The target is a DUF736 domain-containing protein: MSAIGKFQSAGAEIVGEIYTIDIQLQNVRLVREENPANDDAPSHRIYAGRAEIGAAWTKASRENRPYLSLKLDDPSFKAPIFATLFQDEPGEYTLVWSRSRT

The starting design is an antibody Fv: VH: QVQLVESGGGVVRPGRSLRLSCAASGFTFSDYRINWVRQAPGKGLEWVAYISRSSNYIYYRDSVKGRFTISRDDSKNTLYLQMNSLRTEDTAVYYCARAREERSGLWDINAGMDVWGLGTTVTVSS VL: DIVMTQSPLSLSVTPGEPASISCRSSQSLLHLNGNYTLDWYLQKPGHSPQLLIYLTSKRASGVPDRFSGSGSGTEYTLKISRVEAEDVGVYYCMQTVTNSYTFGQGTKLEIK

In silico complex, binder last:
Amino acid sequence: MSAIGKFQSAGAEIVGEIYTIDIQLQNVRLVREENPANDDAPSHRIYAGRAEIGAAWTKASRENRPYLSLKLDDPSFKAPIFATLFQDEPGEYTLVWSRSRT
Amino acid sequence: QVQLVESGGGVVRPGRSLRLSCAASGFTFSDYRINWVRQAPGKGLEWVAYISRSSNYIYYRDSVKGRFTISRDDSKNTLYLQMNSLRTEDTAVYYCARAREERSGLWDINAGMDVWGLGTTVTVSS
Amino acid sequence: DIVMTQSPLSLSVTPGEPASISCRSSQSLLHLNGNYTLDWYLQKPGHSPQLLIYLTSKRASGVPDRFSGSGSGTEYTLKISRVEAEDVGVYYCMQTVTNSYTFGQGTKLEIK
């Protein structure tokens, strides 16, 4: 499991950075979806500047700890990146990635 | 009894340094975020800085960035404020204040500063 | 930084009468979890500040129910249903929606 980003609360948004070997993005914003179409719809849209680069879903762990499940997908990416955003402390968040076992 | 007690205030000339301490008792100090808040004579409250539980997240008001350093020693239940390059406008009573957290919806959020010390006075004058 | 503006700056109230204090922010205090992160504090003469209200409308432990808070967006109100002599002091609102907290300038409440 690797930390690939750090985020903080900025009003109604979560704002931060994503960094991998291939991808280094600043001013990434998670913006809450005002009118989700259904319970399966994302709770947030993810932007880098004006580019929408993904979506996030609000989830709860087996221990009832909340997190956001992120799918990052942009035409410039070789493949989608799936990662988890969890709260370290009020207003502070870490984006983590791990390679899936299948 | 839950308590915060500030110390280290005094009278100093501009450009000098002071170190404030805030001693905590009656609660698990390491579980709380702590703030410094100041009040100039005859003026309102002004937030100065806070430090997270882990010390990994530290924030300052703009006017003190680069001059003040907040820190904590959880083994001594003590919060510190190192104040360098003091200016006359830093003259104030300095309070430490314990922040509450509350789970609201899925996330923990700030839920006010529920415990305050009595304050320590810093006077910066020539 | 978010500017917090209180009105009135001074208030003189007959005991037993209601009082109302307004706080306006230069931008919305909506937090990502849907709450408005606005606190109210009272500083009695010669004392440290004490928390009255957090999250716009929740009373802190030990605060009498004659104190109530309301608001959303950029407009917030603290109400005291019947002012008592012990309510004298300076009332401050404060926002924590960003990581740079700001207080209002304060409202002094006096008894007529």

All structures and all gains or losses in binding described here are computed predictions, and none has been checked by experiment.

The first variant changes L: leucine 32 to isoleucine (H: and L: mark the antibody's heavy and light chains, each numbered sequentially; unprefixed residues are the target's). In CDR-L1, the leucine rests against Ala12 and Ile14, while its backbone hydrogen-bonds to Arg32 and to the backbone of Gly11. Predicted binding is improved, and this variant becomes the baseline. Isoleucine keeps the Gly11 bond, loses the one to Arg32 and lies along Ala12, Glu13 and Ile14. Its branch close to the backbone may fit this stretch better, though contacts also shift elsewhere, including a new hydrogen bond from H:Ser52 to Glu89.

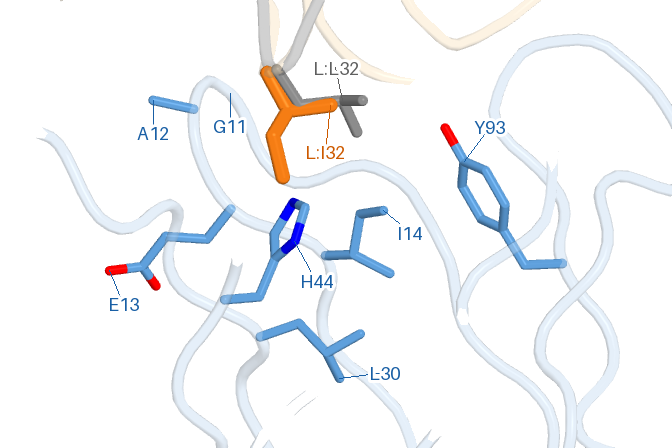
L: leucine 32 to isoleucine, with the old side chain gray, the new one orange, and target residues including Gly11, Ala12, Glu13 and Ile14 blue. Throughout, dashed lines are the polar contacts of just the one model drawn; the text counts only contacts that most of the models share.

Next door, L: histidine 31 goes to aspartate. The histidine only grazes Ser9, Gly11, Ala12 and Tyr93. This variant scores far above the baseline and replaces it. Aspartate makes just faint contact with Gly11 and Ala12, while in the heavy chain H:Arg53 trades a hydrogen bond to the Asp88 backbone for a salt bridge with Glu89. The local contacts do not explain so large a gain; a smaller or negatively charged side chain may simply suit this loop.

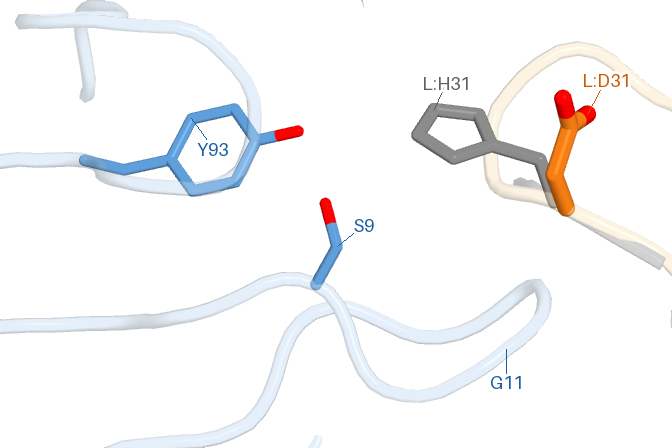
L: histidine 31 to aspartate, beside target Ser9, Gly11 and Tyr93.

With both substitutions in place, L: isoleucine 32 to phenylalanine puts an aromatic ring where a branched side chain meets Ala12, Glu13 and Ile14. Predicted binding is greatly reduced, so isoleucine stays. The ring still touches Ile14 and reaches His44 and Tyr93, but it leaves Ala12 and Glu13. Since the backbone bond to Gly11 survives, the likely problem is side-chain shape: reaching new neighbors need not mean fitting well among them.

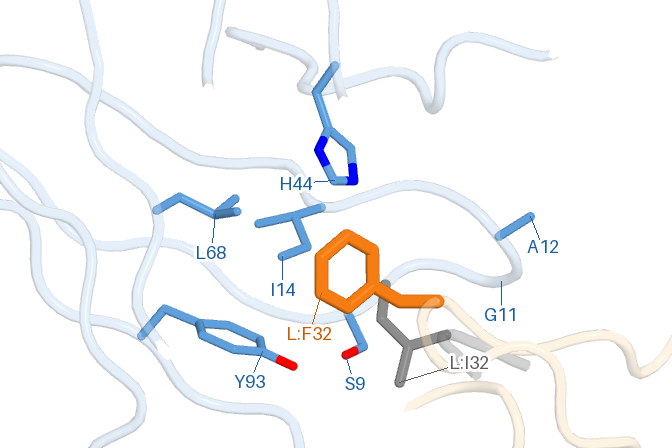
L: isoleucine 32 to phenylalanine, among target Gly11, Ala12, Ile14, His44 and Tyr93.

In the same loop, L: leucine 30 to glutamine makes a polar residue of one that leans on Ala12. Predicted binding is essentially unchanged, and the baseline stands. Glutamine only skims Gly11 and Ala12, and L:Asn99 picks up a hydrogen bond to Gln8. Either the leucine contact is worth little or the new bond offsets its loss.

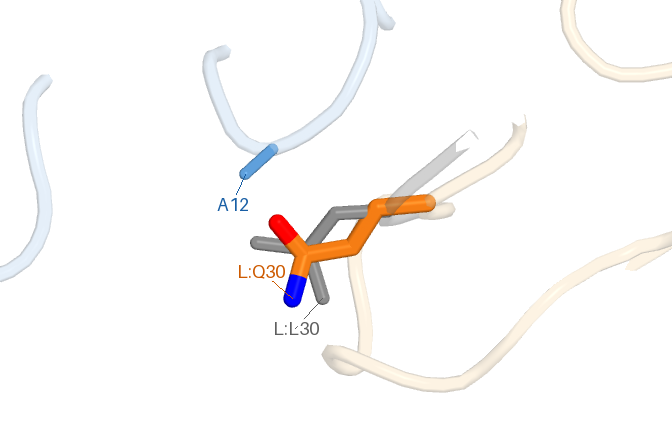
L: leucine 30 to glutamine, next to target Ala12.

Over in CDR-H3, H: glutamate 101 to isoleucine removes the charge from a side chain lying against Pro90. The variant scores about level with the baseline and is set aside. Isoleucine hardly reaches the proline, which H:Asp108 now contacts, and the salt bridge from H:Arg53 to Glu89 is lost as the light chain gains backbone bonds to Gly11 and Ala12. The glutamate's charge appears dispensable.

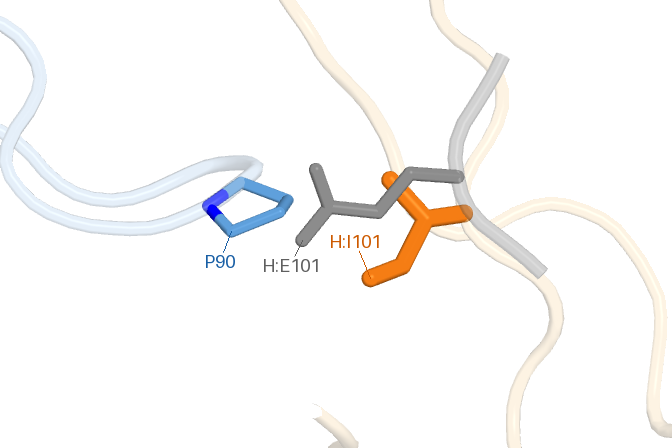
H: glutamate 101 to isoleucine, near target Pro90.

H: serine 54 to glycine strips the side chain from a CDR-H2 residue that hydrogen-bonds to Glu89 through both its hydroxyl and its backbone. There is no clear change in predicted binding, and serine is retained. Glycine has no lasting contact with the target, and H:Ser52 and H:Arg53 also lose hydrogen bonds to Glu89. However, H:Arg33 gains a salt bridge to that glutamate, which suggests that it can exchange partners at little cost.

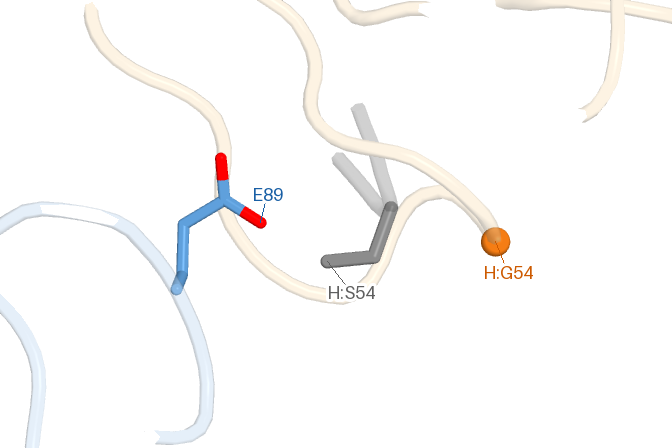
H: serine 54 to glycine, with target Glu89.

The next substitution, L: threonine 98 to isoleucine, falls on a CDR-L3 residue with no consistent target contact. By the score it is neither superior nor inferior, and it is not kept. Isoleucine just brushes Gly11, while L:Leu30 and L:Asn99 gain hydrogen bonds to Ala12 and Gln8, respectively. The position probably lies too far out for added hydrophobic surface to be usefully buried.

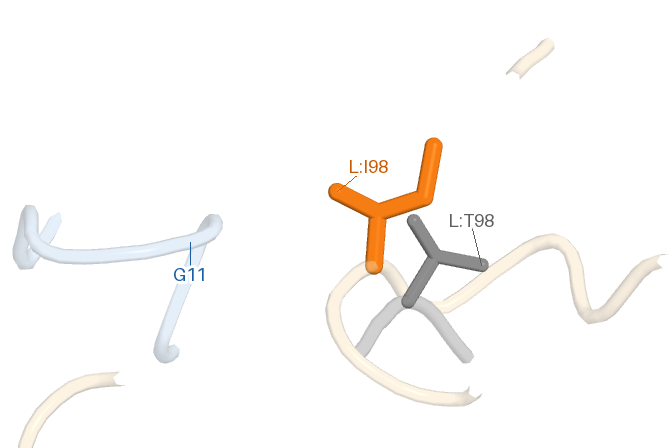
L: threonine 98 to isoleucine, near target Gly11.

H: tryptophan 107 to phenylalanine shrinks a CDR-H3 ring that nestles among Ile14, Pro66, Tyr67, Leu68, Gln87 and Tyr93, all on the target's strands. This variant scores below the baseline, which keeps its tryptophan. Phenylalanine holds on to Ile14, Leu68, Gln87 and Tyr93 but loses Pro66 and Tyr67. The fused rings of the indole seem to span this largely hydrophobic patch in a way that a single ring cannot.

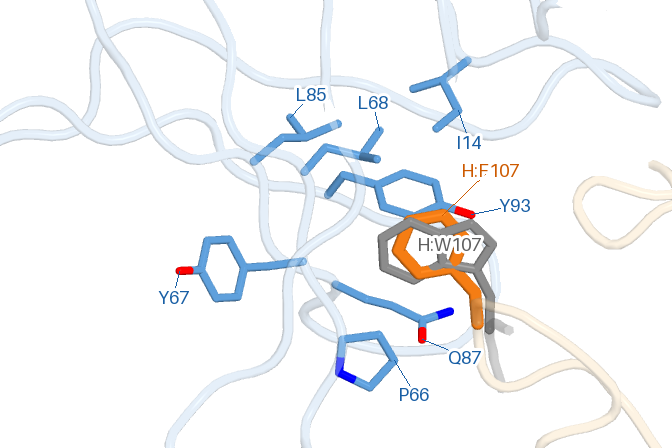
H: tryptophan 107 to phenylalanine, amid target Ile14, Pro66, Tyr67, Leu68, Gln87 and Tyr93.

Further along CDR-H3 comes H: asparagine 110 to isoleucine, at a residue that sits against Pro90. The variant is superior by the score and is carried forward as the baseline. Isoleucine contacts the same proline, and the gain comes despite the loss of the salt bridge between H:Arg53 and Glu89. A proline ring is nonpolar, so an aliphatic side chain is plausibly a better partner than an amide, which must give up water to lie there.

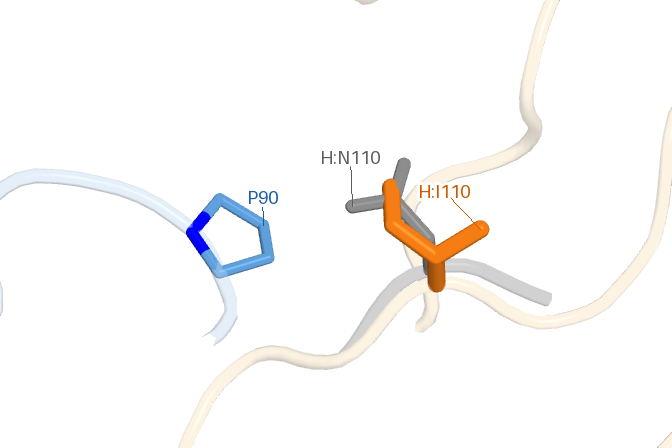
H: asparagine 110 to isoleucine, against target Pro90.

Back in CDR-L1, L: glycine 34 to tryptophan adds a large side chain where there is no stable contact with the target. Predicted binding stays about the same, and glycine remains. The indole lies against Arg32 and Glu34. These charged residues presumably offer little hydrophobic burial, so the interface grows without any evident benefit.

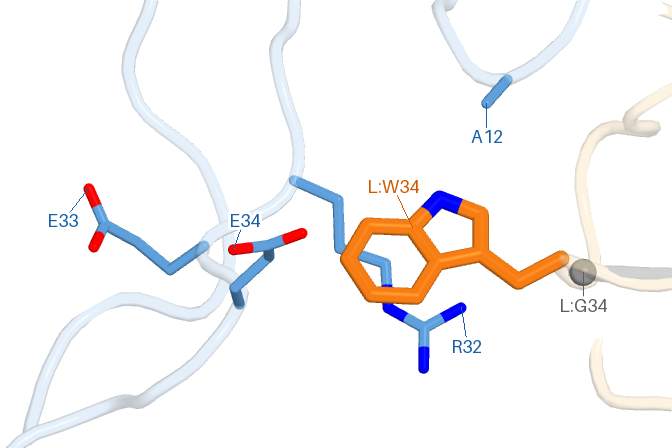
L: glycine 34 to tryptophan, with target Ala12, Arg32, Glu33 and Glu34.

H: tryptophan 107 to isoleucine puts a short aliphatic group in place of the indole, which in this baseline covers Pro66, Tyr67, Leu68, Gln87 and Tyr93. The variant scores far below the baseline and is dropped. Of those partners, isoleucine reaches only Tyr93. Taken with the phenylalanine result, this suggests that hydrophobicity alone is insufficient: the less of the patch a side chain covers, the greater the penalty.

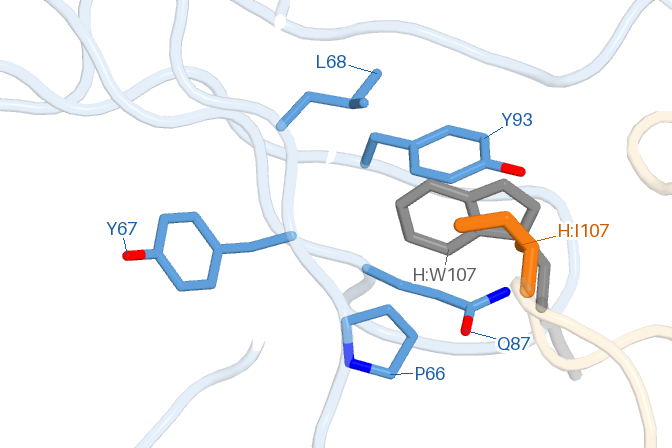
H: tryptophan 107 to isoleucine, facing target Pro66, Tyr67, Leu68, Gln87 and Tyr93.

In CDR-L3, L: asparagine 99 to aspartate adds a negative charge with little change of shape. The asparagine is in only marginal contact with Gln8 and Glu92. Predicted binding is effectively unchanged, so the baseline holds. Aspartate hydrogen-bonds to Gln8, but asparagine does so too in several other variants, and a bond that must compete with water may bring little net gain.

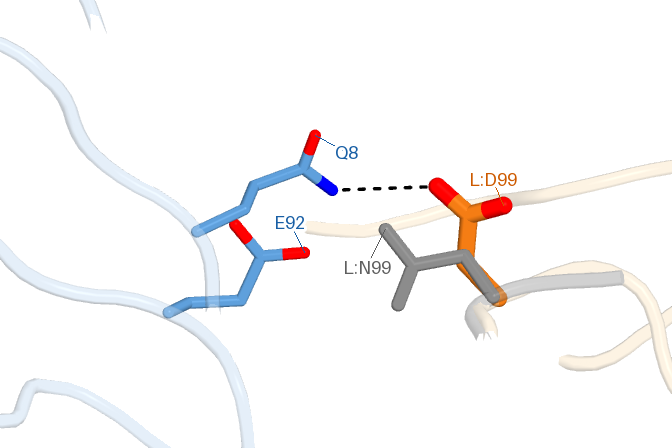
L: asparagine 99 to aspartate, near target Gln8 and Glu92.

H: glutamate 101 to isoleucine now appears in the background containing H:Ile110, with the glutamate still resting on Pro90. Again the variant scores level with the baseline and is not adopted. This time isoleucine does settle against the proline, while Glu89 exchanges hydrogen bonds from H:Ser52 and H:Ser54 for salt bridges with H:Arg33 and H:Arg53. Apparently, not every nonpolar contact with Pro90 is rewarded.

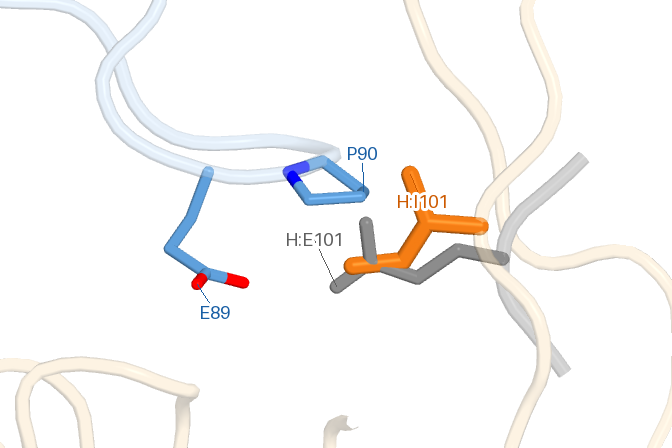
H: glutamate 101 to isoleucine, with target Glu89 and Pro90.

In CDR-H1, H: arginine 33 to phenylalanine replaces a residue that hydrogen-bonds to the backbone of Pro90. The two designs are comparable by the score, and arginine stays. The ring cannot make that bond but lies against Glu89 and Pro90, and H:Arg53 regains its salt bridge to Glu89. This looks like an even exchange of one set of interactions for another.

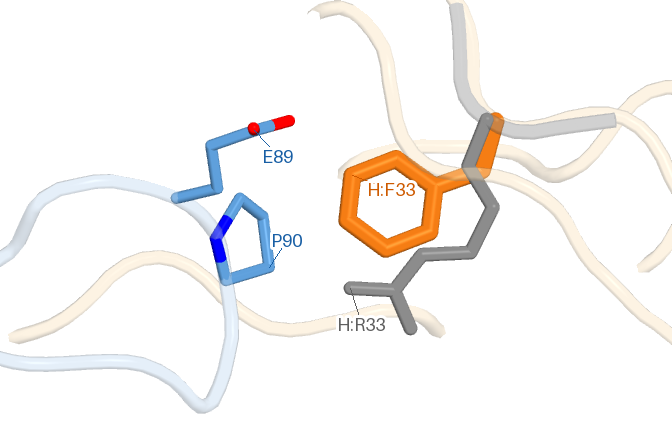
H: arginine 33 to phenylalanine, beside target Glu89 and Pro90.

L: aspartate 31 to arginine reverses the charge and lengthens a side chain that only lightly touches Gly11 and Ala12. Predicted binding is sharply reduced, and aspartate is kept. Arginine makes glancing contact with Ser9, Gly11, Ala12 and Gly91, so once more the contacts do not account for the effect. With aspartate far ahead of both histidine and arginine, a preference for small size or negative charge is a reasonable inference, though these variants cannot separate the two.

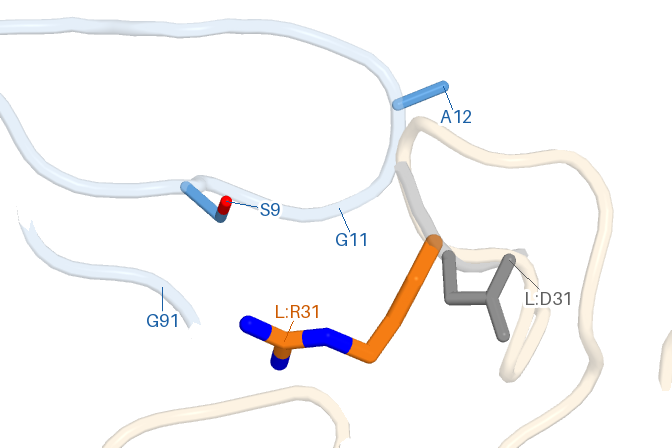
L: aspartate 31 to arginine, near target Ser9, Gly11, Ala12 and Gly91.

H: tyrosine 57 to phenylalanine removes the hydroxyl from a CDR-H2 residue that hydrogen-bonds to Asp88 and lies across Asp88, Glu89 and Glu92. This leaves predicted binding about where it was, and the baseline keeps tyrosine. The hydrogen bond disappears while the ring retains all its neighbors. Whatever this position contributes probably comes from the ring.

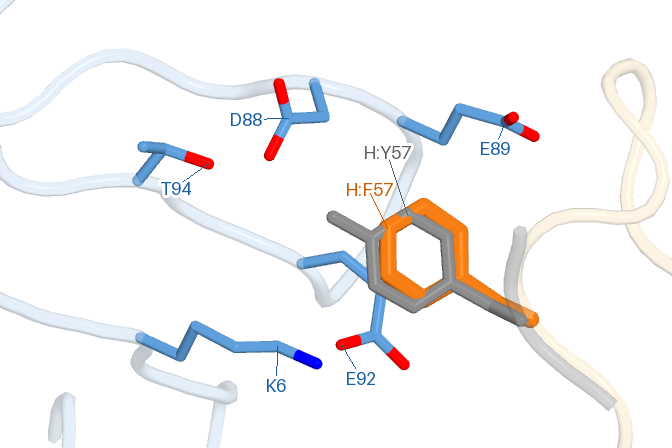
H: tyrosine 57 to phenylalanine, with target residues including Asp88, Glu89 and Glu92.

H: isoleucine 110 to phenylalanine enlarges the nonpolar side chain that meets Pro90. The variant is inferior by the score, so isoleucine remains. Phenylalanine still touches the proline, and contacts are even added elsewhere, including the H:Arg53 salt bridge to Glu89, so no lost contact explains the result. Since isoleucine outranks both asparagine and phenylalanine, the site may need a side chain that is compact as well as nonpolar.

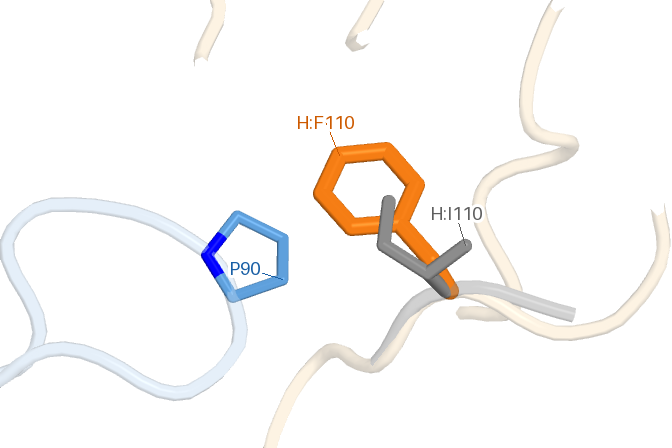
H: isoleucine 110 to phenylalanine, against target Pro90.

H: arginine 33 to isoleucine puts a branched aliphatic residue in place of the hydrogen-bond donor to the Pro90 backbone. Predicted binding is much the same, and the substitution is not carried forward. Isoleucine rests on Pro90, while H:Arg53 gains a bond to the Asp88 backbone and a salt bridge with Glu89. As with phenylalanine here, the new contacts may make up for the missing bond.

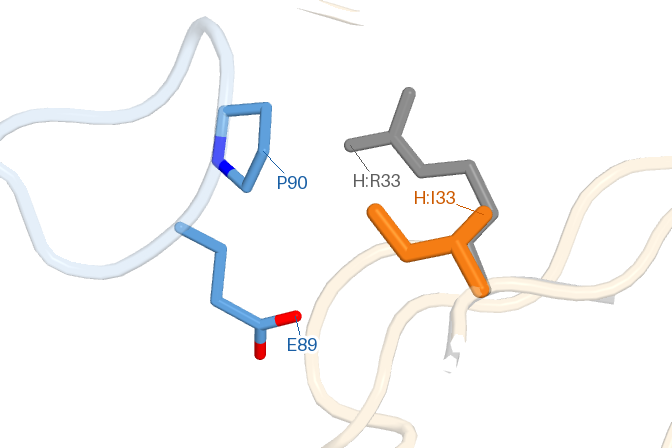
H: arginine 33 to isoleucine, beside target Glu89 and Pro90.

The best design of the series carries L:Asp31, L:Ile32 and H:Ile110. It scores far above the starting design, and its interface is modelled with confidence. Its sequence is: VH: QVQLVESGGGVVRPGRSLRLSCAASGFTFSDYRINWVRQAPGKGLEWVAYISRSSNYIYYRDSVKGRFTISRDDSKNTLYLQMNSLRTEDTAVYYCARAREERSGLWDIIAGMDVWGLGTTVTVSS VL: DIVMTQSPLSLSVTPGEPASISCRSSQSLLDINGNYTLDWYLQKPGHSPQLLIYLTSKRASGVPDRFSGSGSGTEYTLKISRVEAEDVGVYYCMQTVTNSYTFGQGTKLEIK

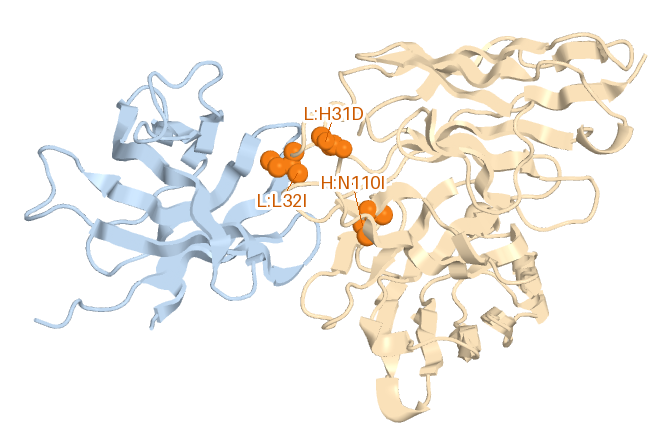
The whole final complex, with the target pale blue, the binder pale orange and the side chains that differ from the start shown as orange spheres.

Against this target, the predictions favor a broad aromatic side chain on the patch formed by Pro66, Tyr67, Leu68, Gln87 and Tyr93, best supplied among those tried by H:Trp107. Along Gly11 to Ile14 they favor the branched aliphatic L:Ile32, with its backbone bonded to Gly11, and beside it the small, acidic L:Asp31, which matters more than its sparse contacts suggest. At Pro90 they favor a compact nonpolar partner, H:Ile110.

CDR-H2 surrounds Asp88, Glu89 and Glu92 with hydrogen bonds and ring contacts, but this network appears adaptable, since the hydroxyl of either H:Ser54 or H:Tyr57 can go at no clear predicted cost. H:Arg33, H:Glu101, L:Leu30 and L:Asn99 also tolerate the replacements tried, and extra hydrophobic bulk at L:Gly34 or L:Thr98 brings no evident gain. The changes to avoid, by these predictions, are a smaller side chain in place of H:Trp107, phenylalanine in place of L:Ile32 or H:Ile110, and histidine or arginine in place of L:Asp31.